# Changing a nanobody's interface with an acyl-CoA thioesterase

The target is an acyl-CoA thioesterase from the Paracoccaceae, possibly a single domain of that protein. The binder is a nanobody (VHH) of 120 residues.

Target sequence: MNDANWPGPDSRPAILTVARPAEAGRGNTVFGGWIMAQFDHAAGRAGRGIAGQCVIRAVQEMQFHAALPVGSDFAVHAREISRGRTSFTLELVGLANPDHAPVLIATARFIMVAIDEQGGPRALVA

Starting nanobody: QVQLQESGGGLVQPGGSLRLSCAASGLTGTVVSWSWYRQAPGKERELVATTYVSSGSTQYADSVKGRFTISRDNAKNTVSLQMNSLKPEDTAVYYCNLRLFDRRSLPDYWGQGTQVTVSS

Predicted starting complex, target first:
């Protein structure tokens, strides 16, 4: 069931940005916290497109596969991989320099919950 | 092109041990993770263990923690599952899973499975 080509060259990322010098941790590499913030923003943007208002319930799995150099382009892709009554799971992939010998930086799964205007859980449309 | 071959299954008495192996050939890109899954008759396939190549991190299903150990040999492109203190509930077909990073994609590959039977 998994799309073997995802994210792939034709996939549009939810976040595309540049890791600036202010984001540096030790050496010329980016703090993990900044990378996690990009994943949070990507989840929110993708989640809104899928289900409208939603929140992150949990970060289920997050793996850092390589350091992200300062100055790199950084893209975060997100897709829905399963859903329940009010919740859905996003798979997220962070790539450095997606158009120039891309490097896998991080992967994660986020549990999202659709919410109503009062902030309570809202049933997803099947 | 990518092919996985499991081995090491068989019949064993409760309390016994088996060691499963999985060898990969035809690899493209870099290995992200190796996993073992199992499927018992009439049940859904479940994750047993995962190892992530870059971090060395491992994860195990609660039902096998302390009894099973996942390990890999990067030079031989193999992953193993040492299964100790086996129980009848461990009876299943065990599948090797490999996730690669290939150019810009994260494809999964599966082996054909190896039978493990634990009975007295």

The site combines β-strand residues, including Glu61, Gln63, His77, Glu91, Val93, Leu95 and Leu104, with loops bearing Ala4 to Pro9, His65, Pro98 and Pro102. Numbering runs sequentially along each chain, without an antibody scheme, and every change is in the binder. All structures and outcomes are computed predictions, with no binding measurements behind them.

## Mutant 1: p.Ser54Asn and p.Leu106Phe

The binder's Ser54, in CDR2, rests against target His65. Its Leu106, in CDR3, contacts target Val93 and Leu104 and forms a backbone hydrogen bond with Trp6. If both are replaced, the predicted verdict for binding is severe impairment.

No reliable binding pose emerges. A rigid phenyl ring may fit poorly in leucine's place, although the asparagine could also be responsible.

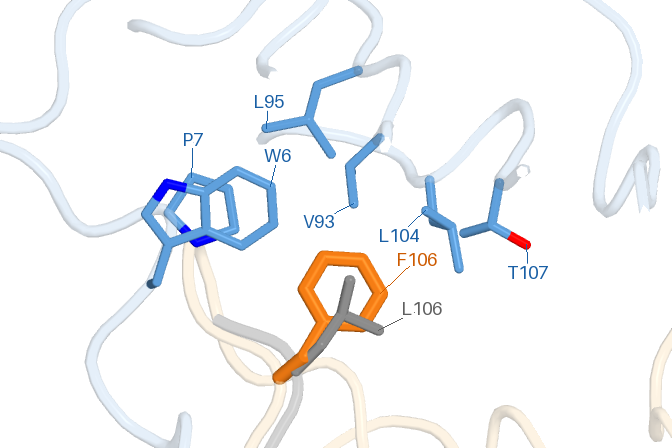
The p.Leu106Phe change, with the old side chain gray, the new one orange, and target residues including Trp6, Val93 and Leu104 blue. Each close-up shows one of several predicted models, with close polar atoms joined by dashes; only those that persist from model to model count as bonds in the text.

## Mutant 2: p.Phe101Gln and p.Ser105Pro

In CDR3, Phe101 lies against target Leu95, Pro102, Val103 and Leu104, while Ser105 touches target Asn5 and hydrogen-bonds to its backbone. With these changes, the target is expected to find the nanobody a far looser partner.

The model cannot place the mutant with confidence. Glutamine brings a polar amide to a hydrophobic patch, and proline removes a hydroxyl and constrains the loop. Either could be costly.

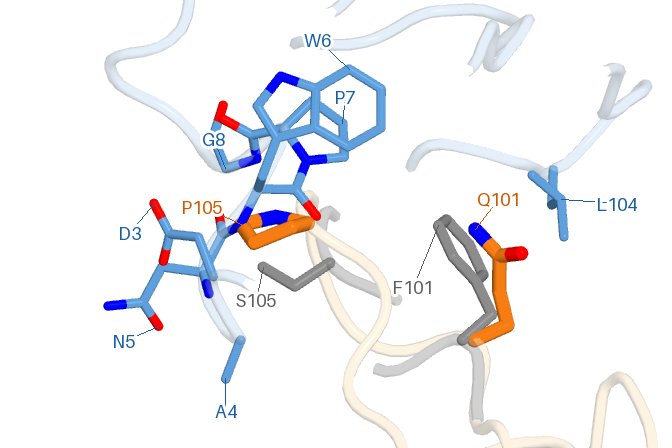
The p.Phe101Gln and p.Ser105Pro changes, overlaid on the earlier pose near target Asn5, Trp6 and Leu104.

## Mutant 3: p.Ser55Asp and p.Leu106Gly

Ser55 in CDR2 hydrogen-bonds to target Gln63, and Leu106 covers target Val93 and Leu104. Predicted affinity following these changes turns out much lower.

The complex has no dependable arrangement. Glycine gives up leucine's hydrophobic surface and probably loosens CDR3, while aspartate may be repelled by nearby target Glu61.

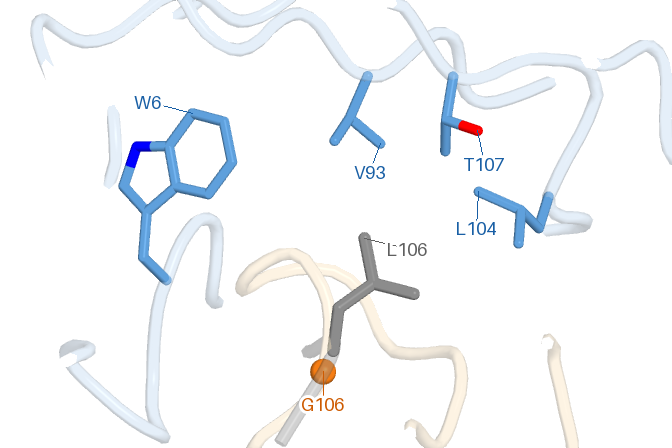
The p.Leu106Gly change, overlaid on the earlier pose beside target Trp6, Val93 and Leu104.

## Mutant 4: p.Arg99Asn and p.Phe101Arg

Arg99 in CDR3 forms a salt bridge with target Glu91, despite lying near the positive target residues Arg79 and Arg109. Phe101 occupies the patch around target Leu95. The substitutions sharply reduce predicted affinity.

No convincing pose remains. Any relief from charge repulsion is presumably outweighed by losing the salt bridge, by putting a charge on a nonpolar surface, or by both.

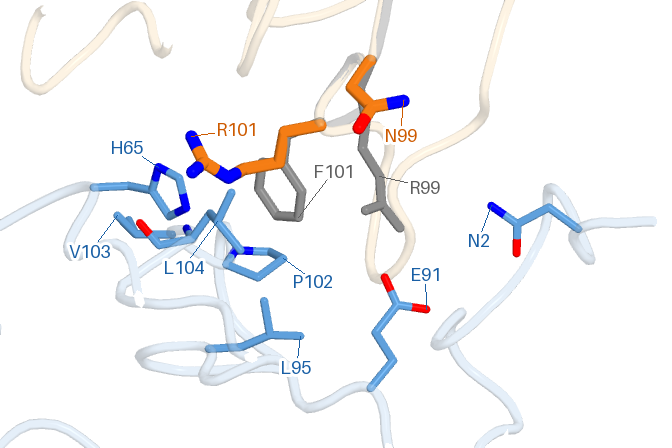
The p.Arg99Asn and p.Phe101Arg changes, overlaid on the earlier pose near target Glu91, Leu95 and Leu104.

## Mutant 5: p.Val32Ile and p.Pro107His

Val32 in CDR1 touches target Leu104, and Pro107 in CDR3 touches target Ala4. If these changes are introduced, the predicted verdict is improvement. Both are carried forward in the best design so far.

Ile32 keeps the Leu104 contact and also reaches target His65, while His107 makes no lasting contact. In CDR2, Tyr52 gains contact with target Glu61, and Ser54 gains hydrogen bonds to target Gln63 and the Phe64 backbone. Phe101 loses target Pro102 and Val103. Isoleucine's extra carbon may seat the binder better against the strand, but removing the proline could also contribute.

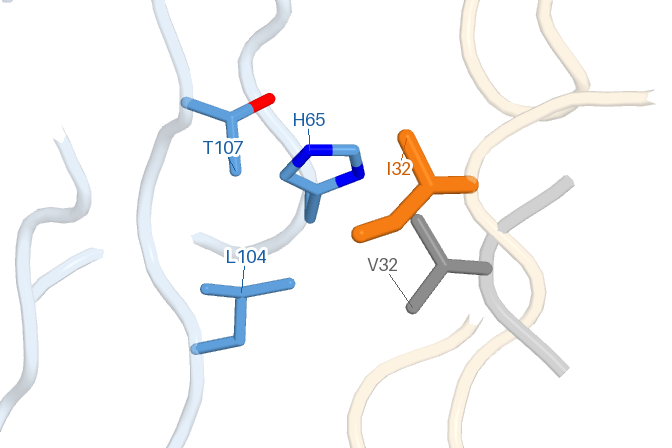
The p.Val32Ile change beside target His65, Leu104 and Thr107.

## Mutant 6: p.Ser54Arg and p.Arg104Asp

Ser54 now engages target Gln63, Phe64 and His65. The binder's Arg104, in CDR3, touches target Pro102 and hydrogen-bonds to the backbones of Gly8 and Pro98. With both replaced, the target is predicted to find a much looser partner.

The mutant's placement is uncertain. Arginine may crowd serine's position, and the short, charged aspartate seems ill suited to a proline-rich surface.

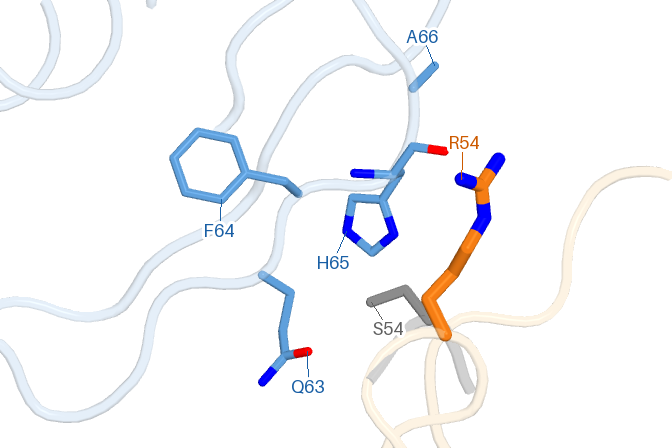
The p.Ser54Arg change, overlaid on the earlier pose beside target Gln63, Phe64 and His65.

## Mutant 7: p.Ser54Ile and p.Tyr109Gly

Ser54 hydrogen-bonds to target Gln63 and Phe64, whereas Tyr109 in CDR3 has no persistent target contact. Computed affinity after these changes turns out far lower.

Ile54 still touches target Gln63 and His65 and bonds to Gln63 through its backbone, but the Phe64 bond is gone. Ile32 leaves target Leu104, and Ser55 switches from target Gln63 to Glu61. The branched side chain may displace CDR2, or Tyr109 may be needed to support CDR3 from within the nanobody.

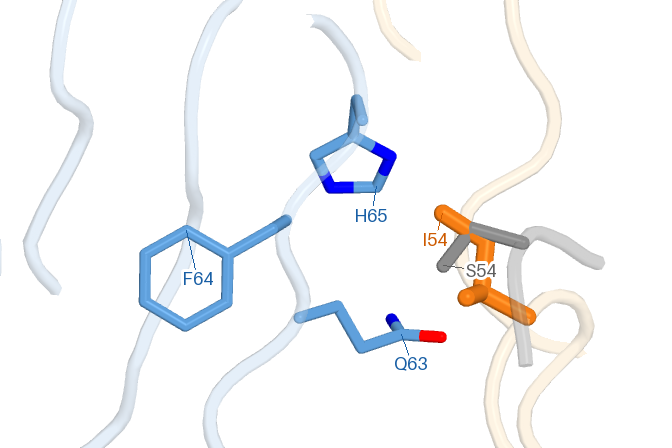
The p.Ser54Ile change beside target Gln63, Phe64 and His65.

## Mutant 8: p.Tyr52Asn and p.Gln59Lys

In CDR2, Tyr52 lies across target Glu61 and Gln63, and Gln59 hydrogen-bonds to Glu61. The substitutions greatly reduce modelled affinity.

No trustworthy pose is found. Lysine could in principle pair with the glutamate, but any such benefit appears insufficient when the broad tyrosine ring is lost too.

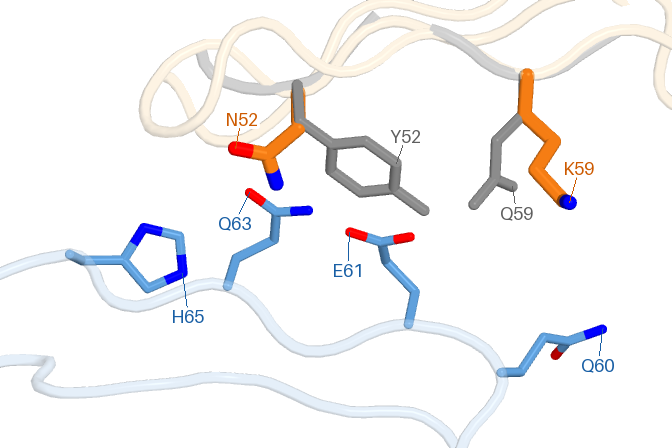
The p.Tyr52Asn and p.Gln59Lys changes, overlaid on the earlier pose near target Glu61 and Gln63.

## Mutant 9: p.Ser54Arg and p.Ser55Arg

Both serines hydrogen-bond to target Gln63, and Ser54 also contacts target Phe64 and His65. If arginines are introduced, the predicted verdict is heavy impairment.

The model settles on no clear pose. Adjacent long, positive side chains are probably hard to accommodate where CDR2 approaches the strand so closely.

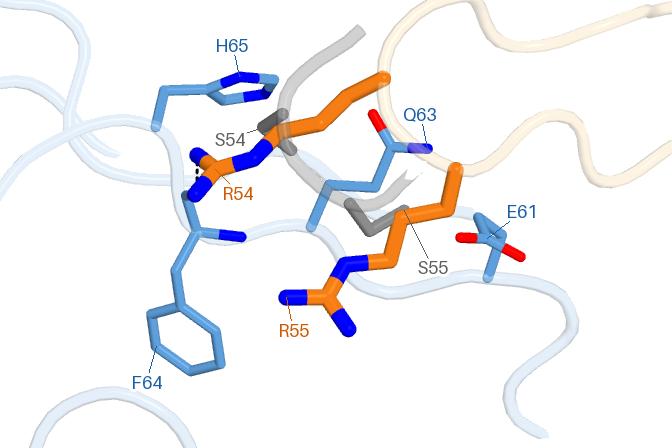
The p.Ser54Arg and p.Ser55Arg changes near target Glu61, Gln63, Phe64 and His65.

## Mutant 10: p.Ser55Thr and p.Ser105Tyr

Ser55 hydrogen-bonds to target Gln63, and Ser105 rests on target Asn5. The target is expected to find this mutant a far looser partner.

Tyr105 spreads over target Asn5, Trp6, Gly8 and Pro9, but Thr55 only grazes target Glu61 and Gln63. Ile32 loses target Leu104, and Ser54 loses its bond to target Phe64. Added contact with the N-terminal loop apparently does not compensate for a disturbed fit along the strands.

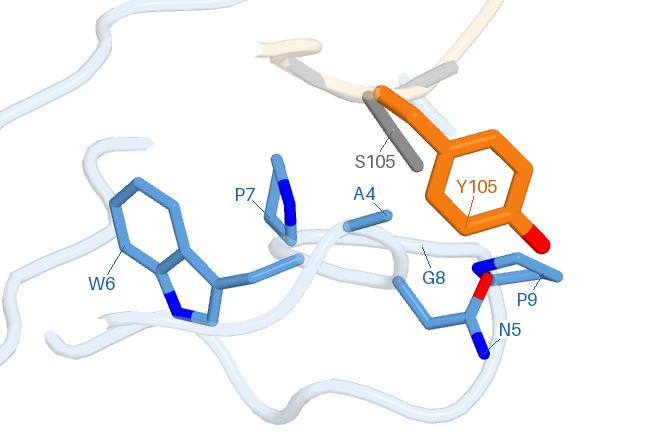
The p.Ser105Tyr change beside target Asn5, Trp6, Gly8 and Pro9.

## Mutant 11: p.Arg104Tyr and p.Ser105Thr

The binder's Arg104 contacts target Gly8, Pro98 and Pro102, and Ser105 touches target Asn5. Predicted affinity following these changes turns out higher, and both join the best design so far.

Tyr104 keeps the backbone bond to target Gly8, hydrogen-bonds to His77, and nestles among Pro7, Pro9, Leu95, Pro98 and Pro102. Aromatic rings stack well against prolines, and the hydroxyl suits a histidine partner. Since Thr105 simply retains the Asn5 contact, tyrosine is the likelier source of the gain, though it is not tested alone.

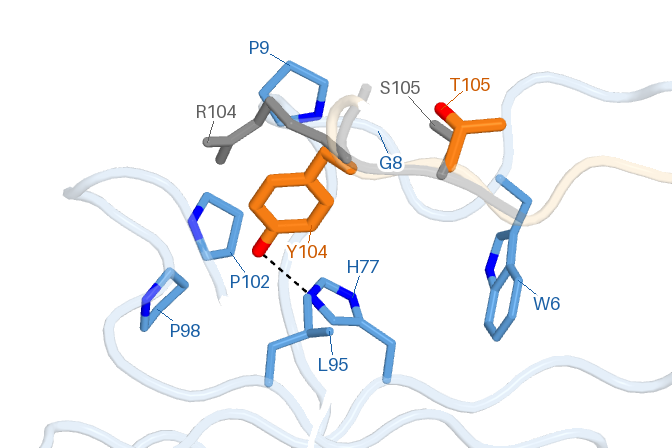
The p.Arg104Tyr and p.Ser105Thr changes near target Gly8, Pro9, His77, Pro98 and Pro102.

## Mutant 12: p.Ser54Ala and p.Ser57Thr

Ser54 hydrogen-bonds to target Gln63 and Phe64, while Ser57, also in CDR2, only brushes Gln63. The substitutions are roughly neutral for predicted affinity and are not retained.

Ala54 loses those bonds but rests on target His65, and Thr57 remains peripheral. Every mutant with a larger residue at binder position 54 fares badly, so small size may matter more than the hydroxyl, although each carries a second change.

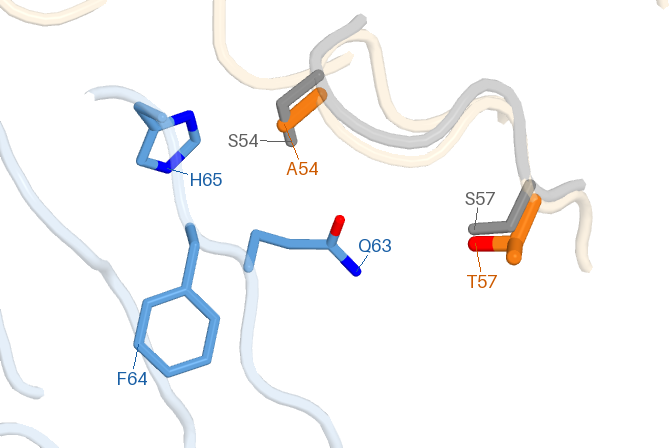
The p.Ser54Ala and p.Ser57Thr changes near target Gln63, Phe64 and His65.

## Mutant 13: p.Tyr104Arg and p.Asp108Ser

Tyr104 fills the target's proline-lined pocket and bonds to His77. Asp108 in CDR3 has no sustained target contact. If these changes are introduced, the computed verdict is strong impairment.

Arg104 forms a salt bridge with target Asp99 but lacks tyrosine's contacts with Pro7, His77 and Leu95. Ser108 reaches target Asp3 and Asn5, while Tyr52 loses target Glu61 and Ser54 loses its bond to target Gln63. The new polar contacts seem a poor exchange for the ring's fit.

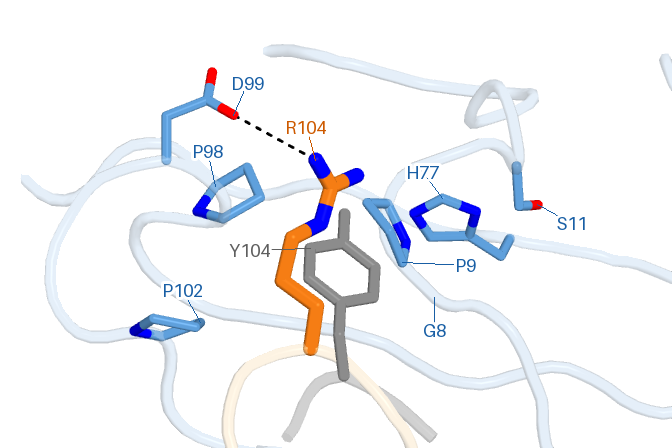
The p.Tyr104Arg change among target Gly8, Pro9, His77, Asp99 and Pro102.

## Mutant 14: p.Phe101Lys and p.Tyr104Arg

Phe101 covers target Leu95 and Leu104, and Tyr104 occupies the neighbouring pocket. With both replaced, the target is predicted to find a much looser partner.

The nanobody binds in a different pose in the model. Lys101 has no stable contact, and Arg104 moves to target His65, Ala66 and Leu104. Earlier designs hold the original pose with Arg104, which suggests that Phe101 helps fix the orientation.

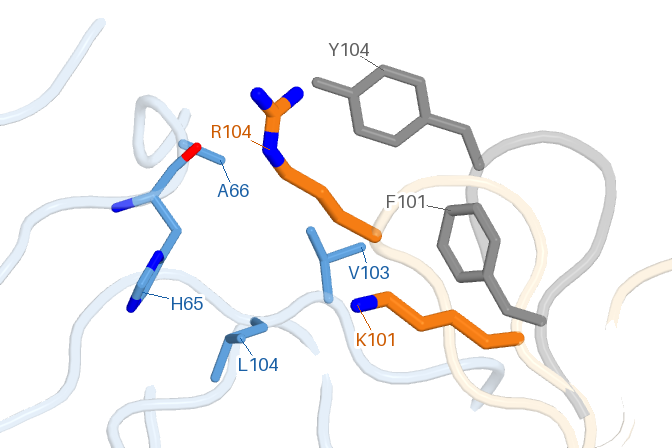
The p.Phe101Lys and p.Tyr104Arg changes near target His65, Ala66 and Leu104, with the old binder overlaid on the new pose.

## Mutant 15: p.Ile32Phe and p.Tyr104Ser

Ile32 sits against target His65 and Leu104, and Tyr104 against target His77 and the surrounding prolines. Expected affinity after these changes turns out far lower.

No well-defined pose survives. Serine would leave the pocket largely empty, and phenylalanine may be too bulky where valine and isoleucine fit.

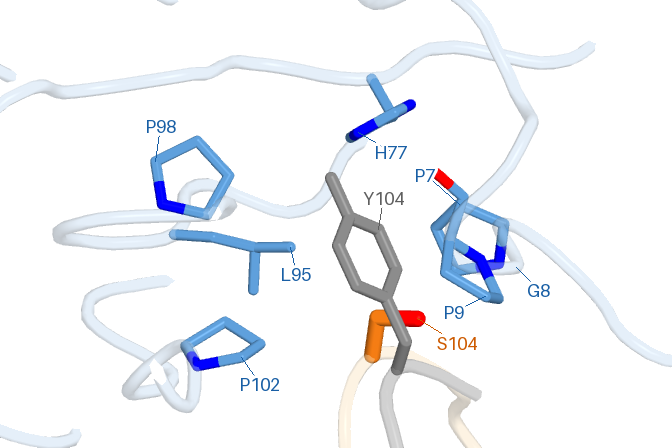
The p.Tyr104Ser change, overlaid on the earlier pose among target Pro7, Pro9, His77, Pro98 and Pro102.

## Mutant 16: p.Arg99Leu and p.Tyr104Arg

Arg99 pairs with target Glu91, and Tyr104 lies in the pocket beside target His77. The substitutions markedly reduce predicted affinity.

The model again offers no secure placement. Because Arg104 is compatible with a defined pose elsewhere, loss of the Glu91 salt bridge probably contributes, consistent with mutant 4.

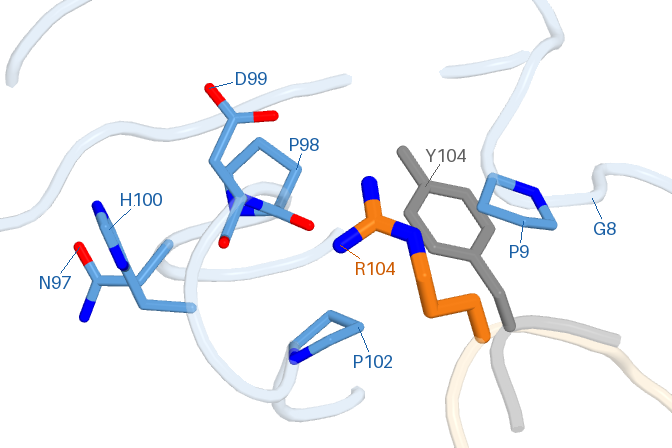
The p.Tyr104Arg change, overlaid on the earlier pose near target Gly8, Pro9, Pro98 and Pro102.

## What this target wants from a binder

The best design overall is mutant 11, carrying p.Val32Ile, p.Arg104Tyr, p.Ser105Thr and p.Pro107His. Its predicted binding is far better than that of the starting nanobody, and the modelled interface has moderate confidence.

Final nanobody: QVQLQESGGGLVQPGGSLRLSCAASGLTGTVISWSWYRQAPGKERELVATTYVSSGSTQYADSVKGRFTISRDNAKNTVSLQMNSLKPEDTAVYYCNLRLFDRYTLHDYWGQGTQVTVSS

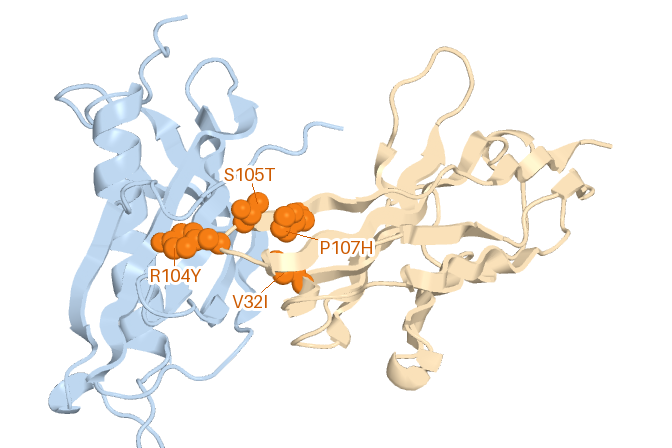
The final complex, with the target pale blue, the binder pale orange, and side chains that differ from the start as orange spheres.

The predictions favor an interface carried largely by CDR3. Binder Tyr104 supplies a ring for the target's prolines and a hydroxyl for His77. Phe101 supplies a hydrophobic face for target Leu95 and Leu104, Leu106 an aliphatic side chain for target Trp6 and Val93, and Arg99 a positive charge for target Glu91. Serine or threonine suits binder position 105, beside target Asn5.

In CDR1, they favor a medium-sized aliphatic residue, Ile32, against target His65 and Leu104. In CDR2, they favor Tyr52 and Gln59 at target Glu61, with small residues at positions 54 and 55 beside target Gln63.

They argue against bulk at binder positions 32, 54 and 55, polar or charged replacements for Phe101 and Tyr104, and loss of the Arg99 salt bridge. Because the changes come in pairs, each of these preferences is an inference about the individual position.